Designing a minibinder against Bacillus cereus acireductone dioxygenase

Target sequence: MAQIRIHEVNTRIENEVEVSKFLQEEGVLYEKWNISKLPPHLNENYSLTDENKAEILAVFSKEIADVSARRGYKAHDVISLSNSTPNLDELLINFQKEHHHTDDEVRFIVSGHGIFAIEGKDGTFFDVELEPGDLISVPENARHYFTLQDDRQVVAIRIFVTTEGWVPIY

Starting binder, 69 residues: RKHYTDKQIRGILLEAMVFGMEAQKRHAIRLFLENGLADRAEKILKELGDEEMLNLFKELRKEYEKENQ

In silico complex, binder last:
Amino acid sequence: MAQIRIHEVNTRIENEVEVSKFLQEEGVLYEKWNISKLPPHLNENYSLTDENKAEILAVFSKEIADVSARRGYKAHDVISLSNSTPNLDELLINFQKEHHHTDDEVRFIVSGHGIFAIEGKDGTFFDVELEPGDLISVPENARHYFTLQDDRQVVAIRIFVTTEGWVPIY
Amino acid sequence: RKHYTDKQIRGILLEAMVFGMEAQKRHAIRLFLENGLADRAEKILKELGDEEMLNLFKELRKEYEKENQ
């Protein structure tokens, strides 16, 4: 279950109902998908081949299709980050400079952890701490950035509004 | 035509090299070919040192230039 940390007051929201309500009020889509469907050879695997990535997408193909039909999403991929990733620090710096897209930014966590820092409607930032099974969609006009927890690893499905959506618009 | 700084080109290429499935790698390369950025992108890709991606870039550049004579 995702957890919230509000930056200014350093207050945490950890109750499932309160987390869901908070994200709904901020316009952030949040869902849980059944992560137990993931085969063991794909779980906590940060050295995924292209075939492994296709397998991950196949495991969650129904969930991807359902959310895409509801929200108009057109494309998806799989990313993996870990300490073995070439140029990891440069990639993380690039993700932390990303402030918005013209489209929703959609992530499903397969393994590891991720943190979205999002500017709320009142102008203050909050973290959404994500774990395996969490789907988040950050709306197009919300300022945000992404980083990792201390374990410095994540595998995520990215979902995009357009087939070109993985490329940032500057 | 879309315009990118060298830092932006490097970031897109690095992301494609690290995360991309074959289709994403091809998409990134075609983006630069279609927007007049081929020389800059190839130079940056040589600096990144990924021979597989560089060979794919050169292959797609050759195909693109043949189709757009």

The site on acireductone dioxygenase has a helical part (Glu90, Leu91, Asn94, Phe95), a part formed by strands (including Ile79, Leu81, Arg158 and Phe160), and loops, notably the stretch from Thr163 to Tyr170. The binder meets it mainly with its first two helices. All structures and outcomes here are computed, and none has been checked by experiment.

Each design is made from the incumbent, the best design so far, and compared with it. Substitutions carry forward only when their design becomes the incumbent.

Problem 1. What does K2Y do in the binder's opening loop?

Solution. It is computed to be strongly favorable, and the design becomes the incumbent. Lys2 has no stable partner, whereas Tyr2 rests against target Ile169. Nearby, binder Tyr4 gains a hydrogen bond to the backbone of target Pro168. The ring may help settle this loop against the target's tail.

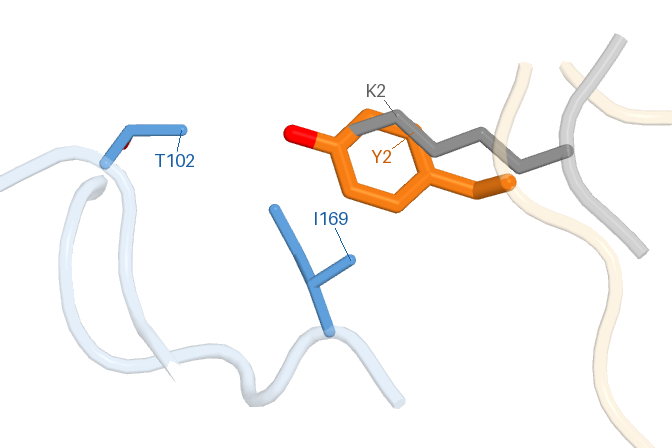
K2Y near target Thr102 and Ile169, with the old binder laid onto the new pose, the old side chain gray, the new one orange and target residues blue. In every panel, a dashed line is a polar contact in that particular model; the text goes by what most predictions agree on, which may be fewer bonds.

Problem 2. How does M21S fare in the loop after the binder's first helix?

Solution. The computed effect is strongly unfavorable. Met21 lies against target Asp77, Phe160 and Thr163, and serine keeps none of these contacts. It is probably too short and polar to cover that surface.

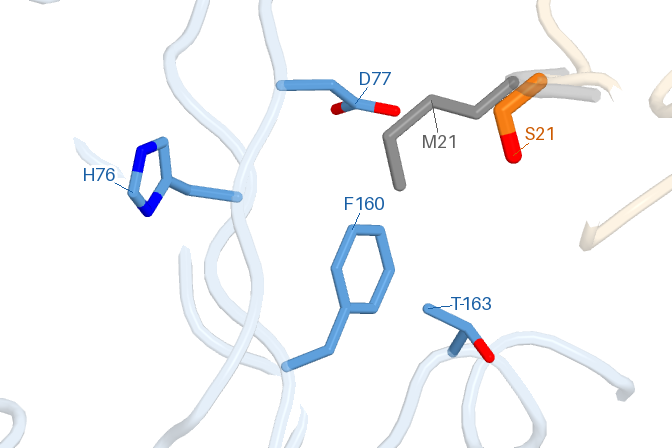
M21S with target Asp77, Phe160 and Thr163.

Problem 3. What follows from E15P in the first helix?

Solution. This design is computed to be highly unfavorable. Glu15 touches target Phe95 and Trp166 and forms a salt bridge with Arg158; proline exchanges all that for contact with target Leu91. Proline also lacks the amide hydrogen that a helix uses for bonding, so it may distort the backbone.

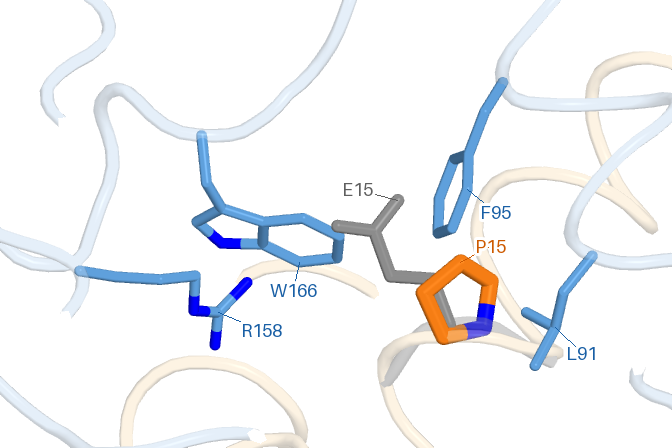
E15P with target Leu91, Phe95, Arg158 and Trp166.

Problem 4. How does Q8E/F19L/M53F, spanning the first and fourth helices, compare?

Solution. The combination is computed to be unfavorable. Glu8 retains glutamine's contact with target Tyr170, and binder position 53 has no lasting contact either way. Leu19 keeps the ring's target partners, Ile79, Leu81 and Phe95, and adds Leu91, but binder Arg10, Ile12 and Glu15 each lose some packing. This design alone cannot identify the substitution responsible.

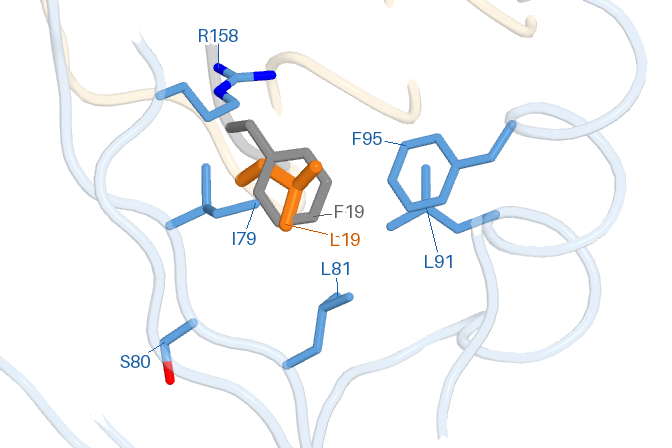
F19L among target Ile79, Leu81, Leu91 and Phe95.

Problem 5. What happens with E15Y/H27F/L31K across the first two helices?

Solution. Together they are computed to be strongly unfavorable, and the binder cannot be placed reliably. In the incumbent, Glu15 pairs with target Arg158, His27 hydrogen-bonds to target Trp166, and Leu31 touches target Val167. All of these interactions are put at risk, but without a dependable structure the cause stays open.

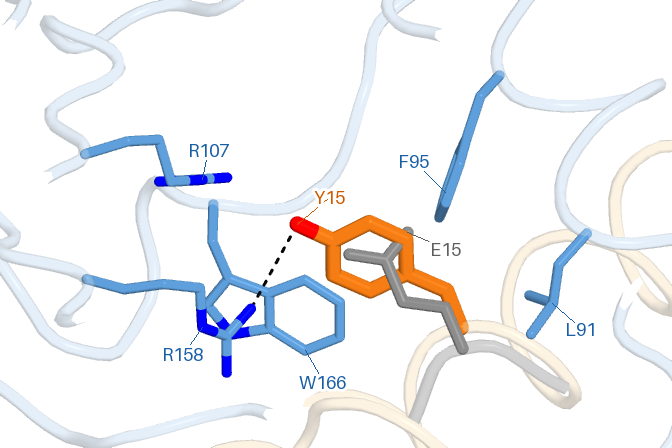
E15Y with target Phe95, Arg158 and Trp166.

Problem 6. What is the effect of E47D in the third helix?

Solution. It is computed to be unfavorable. Neither side chain has a steady hold on the target, yet binder Ile12, Glu15 and Ala16 all lose contact with target Trp166. Aspartate suits helices less well than glutamate, so an indirect effect is possible, though the contacts do not establish one.

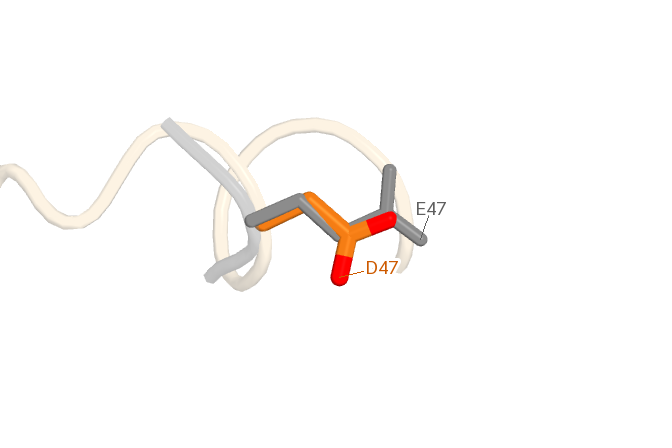
E47D, with no target residue near enough to draw.

Problem 7. How does Q8E/G11A/N35Q fare in the first two helices?

Solution. The set is computed to be favorable and joins K2Y in the incumbent. Glu8 stays against target Tyr170 and adds a salt bridge to target Lys97. Ala11 sits against target Asn94, which glycine only grazes, while binder position 35 remains without a stable partner. Charge pairing, the added methyl group and alanine's preference for helices could each help, but their shares cannot be separated.

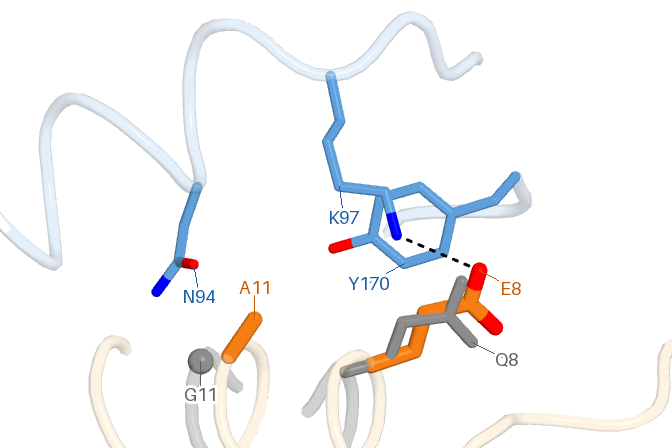
Q8E/G11A with target Asn94, Lys97 and Tyr170.

Problem 8. What does F19L do by itself?

Solution. Alone, it is computed to be unfavorable. Leucine keeps target Leu81 and Leu91 but trades Ile79 for Phe95, and a backbone hydrogen bond moves from target Arg158 to target Lys53. Binder Tyr4 also loses its hold on target Pro168 and Tyr170. A broad, flat ring seems to seat the helix on this hydrophobic patch better than a smaller, branched side chain.

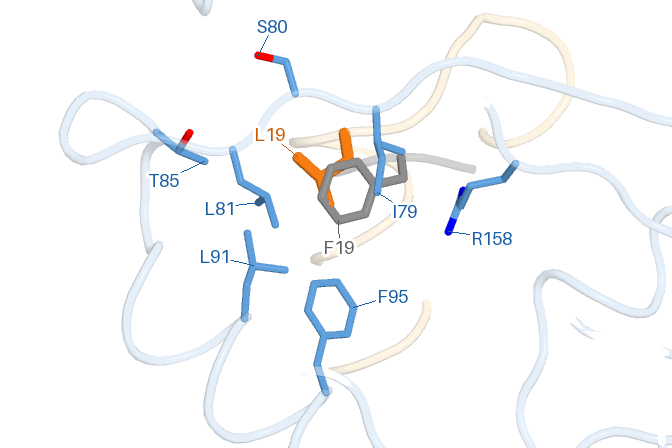
F19L with target Ile79, Leu81, Leu91, Phe95 and Arg158.

Problem 9. What happens when Y2K restores the starting residue?

Solution. The reversal is computed to be about neutral, and the incumbent keeps Tyr2. Lysine gives up contact with target Ile169 and Tyr170, and binder Tyr4 loses its hydrogen bond to target Pro168. The contacts do not explain why this costs so little after the large gain from K2Y. Perhaps the substitutions adopted since then reduce the binder's dependence on this loop.

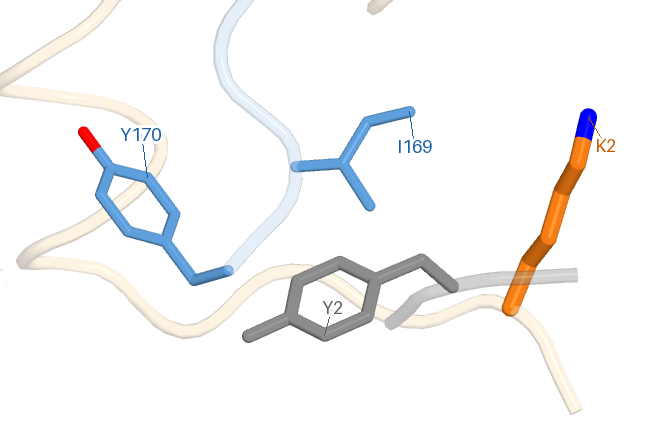
Y2K beside target Ile169 and Tyr170.

Problem 10. How does E15Y fare alone?

Solution. Its computed effect is roughly neutral, so it is not adopted. Like Glu15 in this incumbent, tyrosine lies against target Phe95 and Trp166, and it also hydrogen-bonds to target Arg158. A negative charge therefore appears dispensable here. The result for E15Y/H27F/L31K may owe more to the other substitutions or to the earlier background.

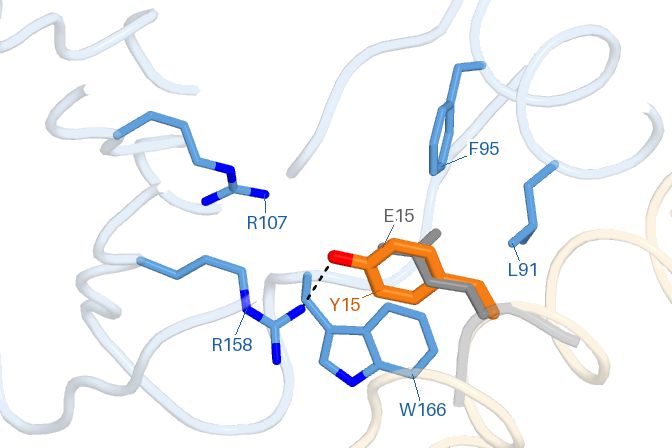
E15Y near target Phe95, Arg158 and Trp166.

Problem 11. What comes of Y2I/M21G/H27K, in two loops and the second helix?

Solution. The design is computed to be very unfavorable. Lys27 adds a salt bridge to histidine's contact with target Glu164 and hydrogen-bonds to the target backbone there and at Thr163. However, Ile2 keeps only target Tyr170, and Gly21 loses target Phe160, merely brushing target Asp50. The loss at position 21 recalls M21S and may contribute. Attractive new polar contacts do not guarantee a better design.

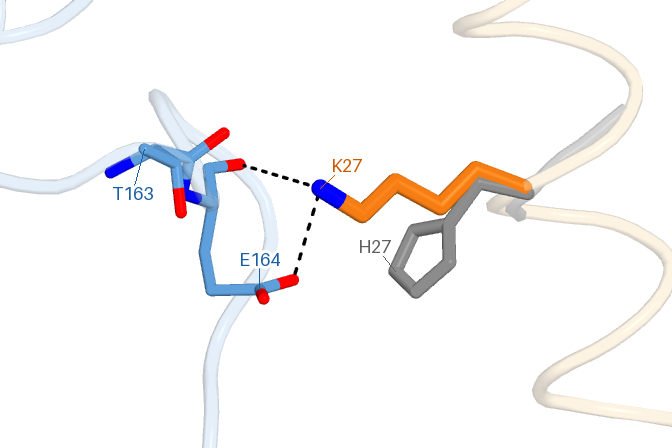
H27K with target Thr163 and Glu164, the old binder superimposed on the new pose.

Problem 12. How does Y2L/E8V/E15F compare?

Solution. It is computed to be strongly unfavorable, with no trustworthy binding arrangement. Leucine replaces the ring that touches target Ile169 and Tyr170, valine cannot reproduce Glu8's salt bridge to target Lys97, and phenylalanine removes the polar tip of the residue beside target Phe95 and Trp166. Any of these could matter.

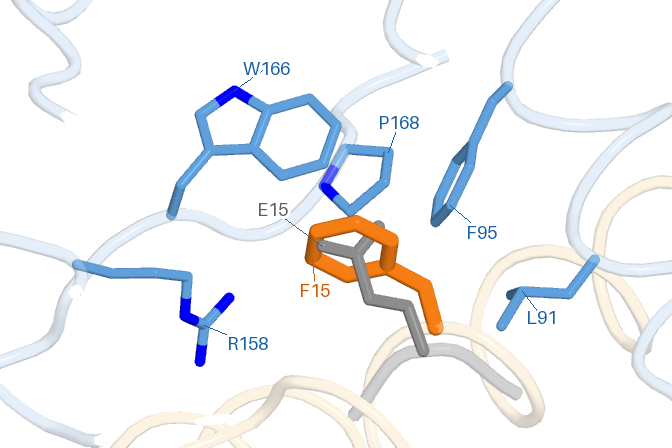
E15F with target Phe95, Arg158 and Trp166.

Problem 13. What results from Y2W/V18I/H27K?

Solution. The computed outcome is highly unfavorable, and the binder's position is uncertain. The substitutions enlarge the ring beside target Ile169, add bulk where Val18 meets target Leu91, and put a positive charge near target Glu164. Both designs containing H27K fare badly, but neither isolates it.

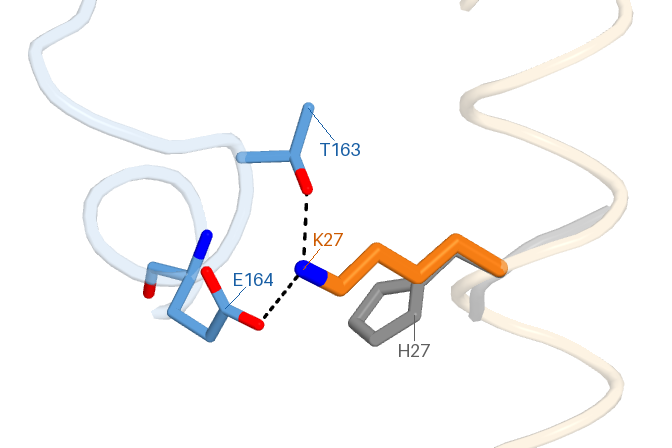
H27K near target Thr163 and Glu164, with the old binder overlaid on the new pose.

Problem 14. What does A16M do in the first helix?

Solution. It is computed to make little difference, and Ala16 stays. Both residues touch target Trp166, so the longer side chain finds no new partner. Elsewhere, binder Arg1 gains contacts with target Ile169 and Tyr170 while binder Glu15 loses target Trp166, changes that may offset one another.

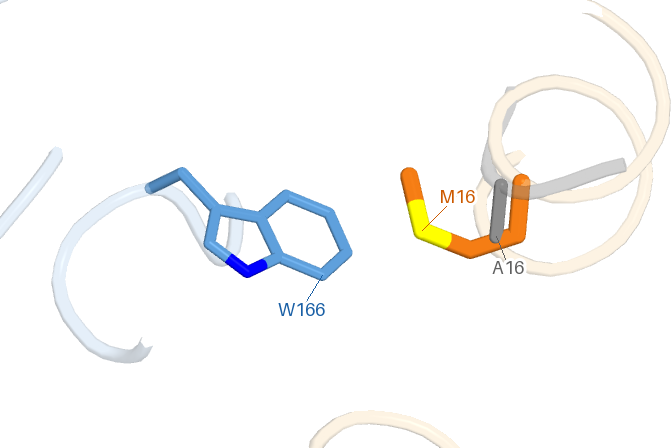
A16M beside target Trp166.

Problem 15. How does Y2M/I12M/L14F fare?

Solution. This combination is computed to be strongly unfavorable and yields no reliable model of the complex. Besides replacing Tyr2, it alters two residues on the first helix's binding face: Ile12, against target Val167 and Pro168, and Leu14, against target Asn87, Glu90 and Leu91. All the replacements are hydrophobic, which suggests that shape matters too.

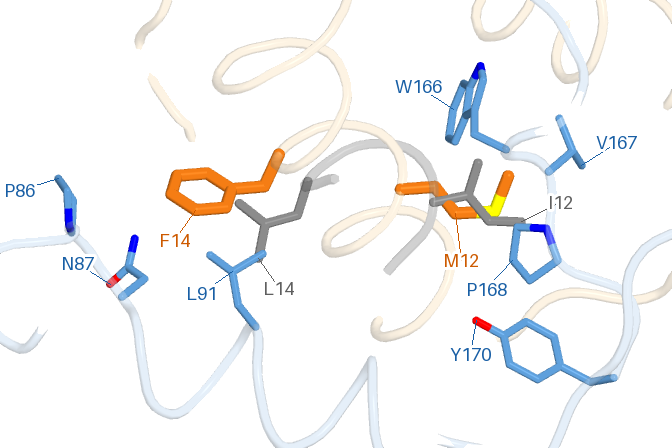
I12M/L14F with target Asn87, Leu91, Val167 and Pro168.

Problem 16. What is the effect of N55Q in the fourth helix?

Solution. The substitution is computed to be essentially neutral and is left behind. Neither amide makes lasting contact with the target. Some contacts shift elsewhere, but a conservative change at this position appears tolerated.

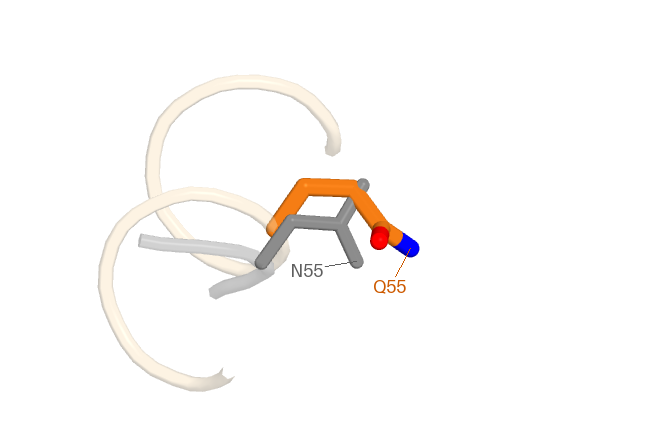
N55Q, with no target residue within drawing range.

Problem 17. What follows from F19Q?

Solution. Glutamine is computed to be strongly unfavorable here. It still reaches target Ile79 and Leu81 and hydrogen-bonds to the backbone of Ser80, but it loses target Leu91, and the backbone bond to target Arg158 shifts to target Lys53. A polar amide probably pays a price for shedding water on this hydrophobic patch, consistent with the milder setback from leucine.

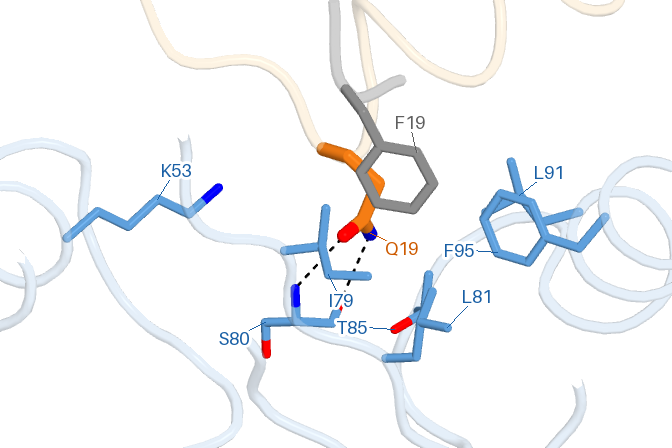
F19Q with target Lys53, Ile79, Ser80, Leu81 and Leu91.

Problem 18. How does L14Y compare?

Solution. The computed effect is severely unfavorable, leaving no credible placement for the binder. Leu14 fits against target Asn87, Glu90 and Leu91, where a rigid aromatic ring may be too bulky. That reading also fits the earlier design containing L14F.

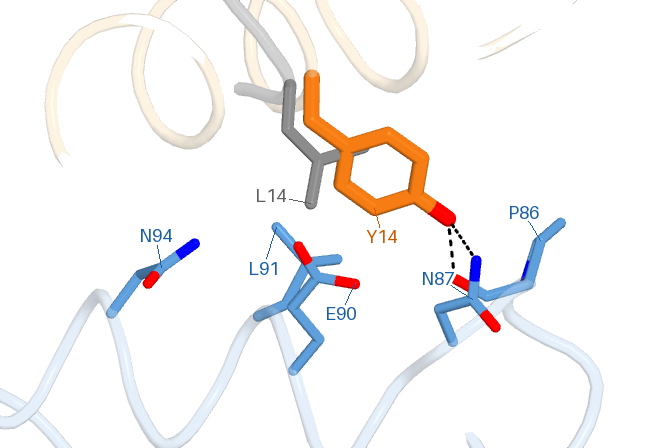
L14Y with target Asn87, Glu90, Leu91 and Asn94.

Problem 19. What does H27Y do in the second helix?

Solution. It is computed to be favorable, and the design becomes the incumbent. Tyr27 keeps histidine's contact with target Glu164 and also reaches target Val167. The larger ring probably covers more of this target loop.

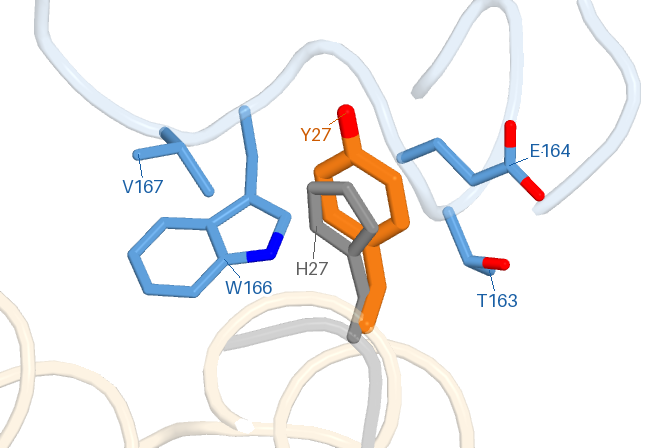
H27Y with target Thr163, Glu164, Trp166 and Val167.

The best design overall carries K2Y/Q8E/G11A/H27Y/N35Q. It is computed to be far more favorable than the start, and its interface is predicted with confidence.

Final sequence: RYHYTDKEIRAILLEAMVFGMEAQKRYAIRLFLEQGLADRAEKILKELGDEEMLNLFKELRKEYEKENQ

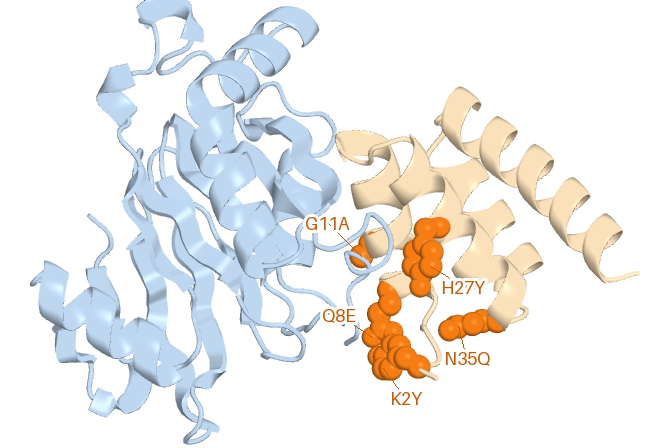
The final complex, with the target pale blue, the binder pale orange and the side chains that differ from the start as orange spheres.

The predictions favor a first helix that carries the interface with well-fitted hydrophobic side chains. Binder Phe19 covers target Ile79, Leu81 and Leu91, binder Leu14 and Val18 also meet target Leu91, and binder Ile12 lies on target Val167 and Pro168. Binder Glu8 and Ala11, beside target Tyr170 and Asn94, are favored as part of a set with Gln35, although the salt bridge to target Lys97 is absent from the final model. Near target Trp166 there is latitude: position 15 accepts glutamate or tyrosine, and position 16 alanine or methionine.

Around that helix, the predictions favor a long nonpolar side chain, methionine, at position 21 against target Phe160, and tyrosine at 27 against target Glu164 and Val167. Tyrosines at 2 and 4 engage the target's tail, though the benefit of Tyr2 depends on the rest of the sequence. The predictions argue against proline at 15, an aromatic ring at 14, a smaller or polar residue at 19, and a short one at 21. Even a conservative substitution outside the interface, such as E47D, can weaken predicted binding.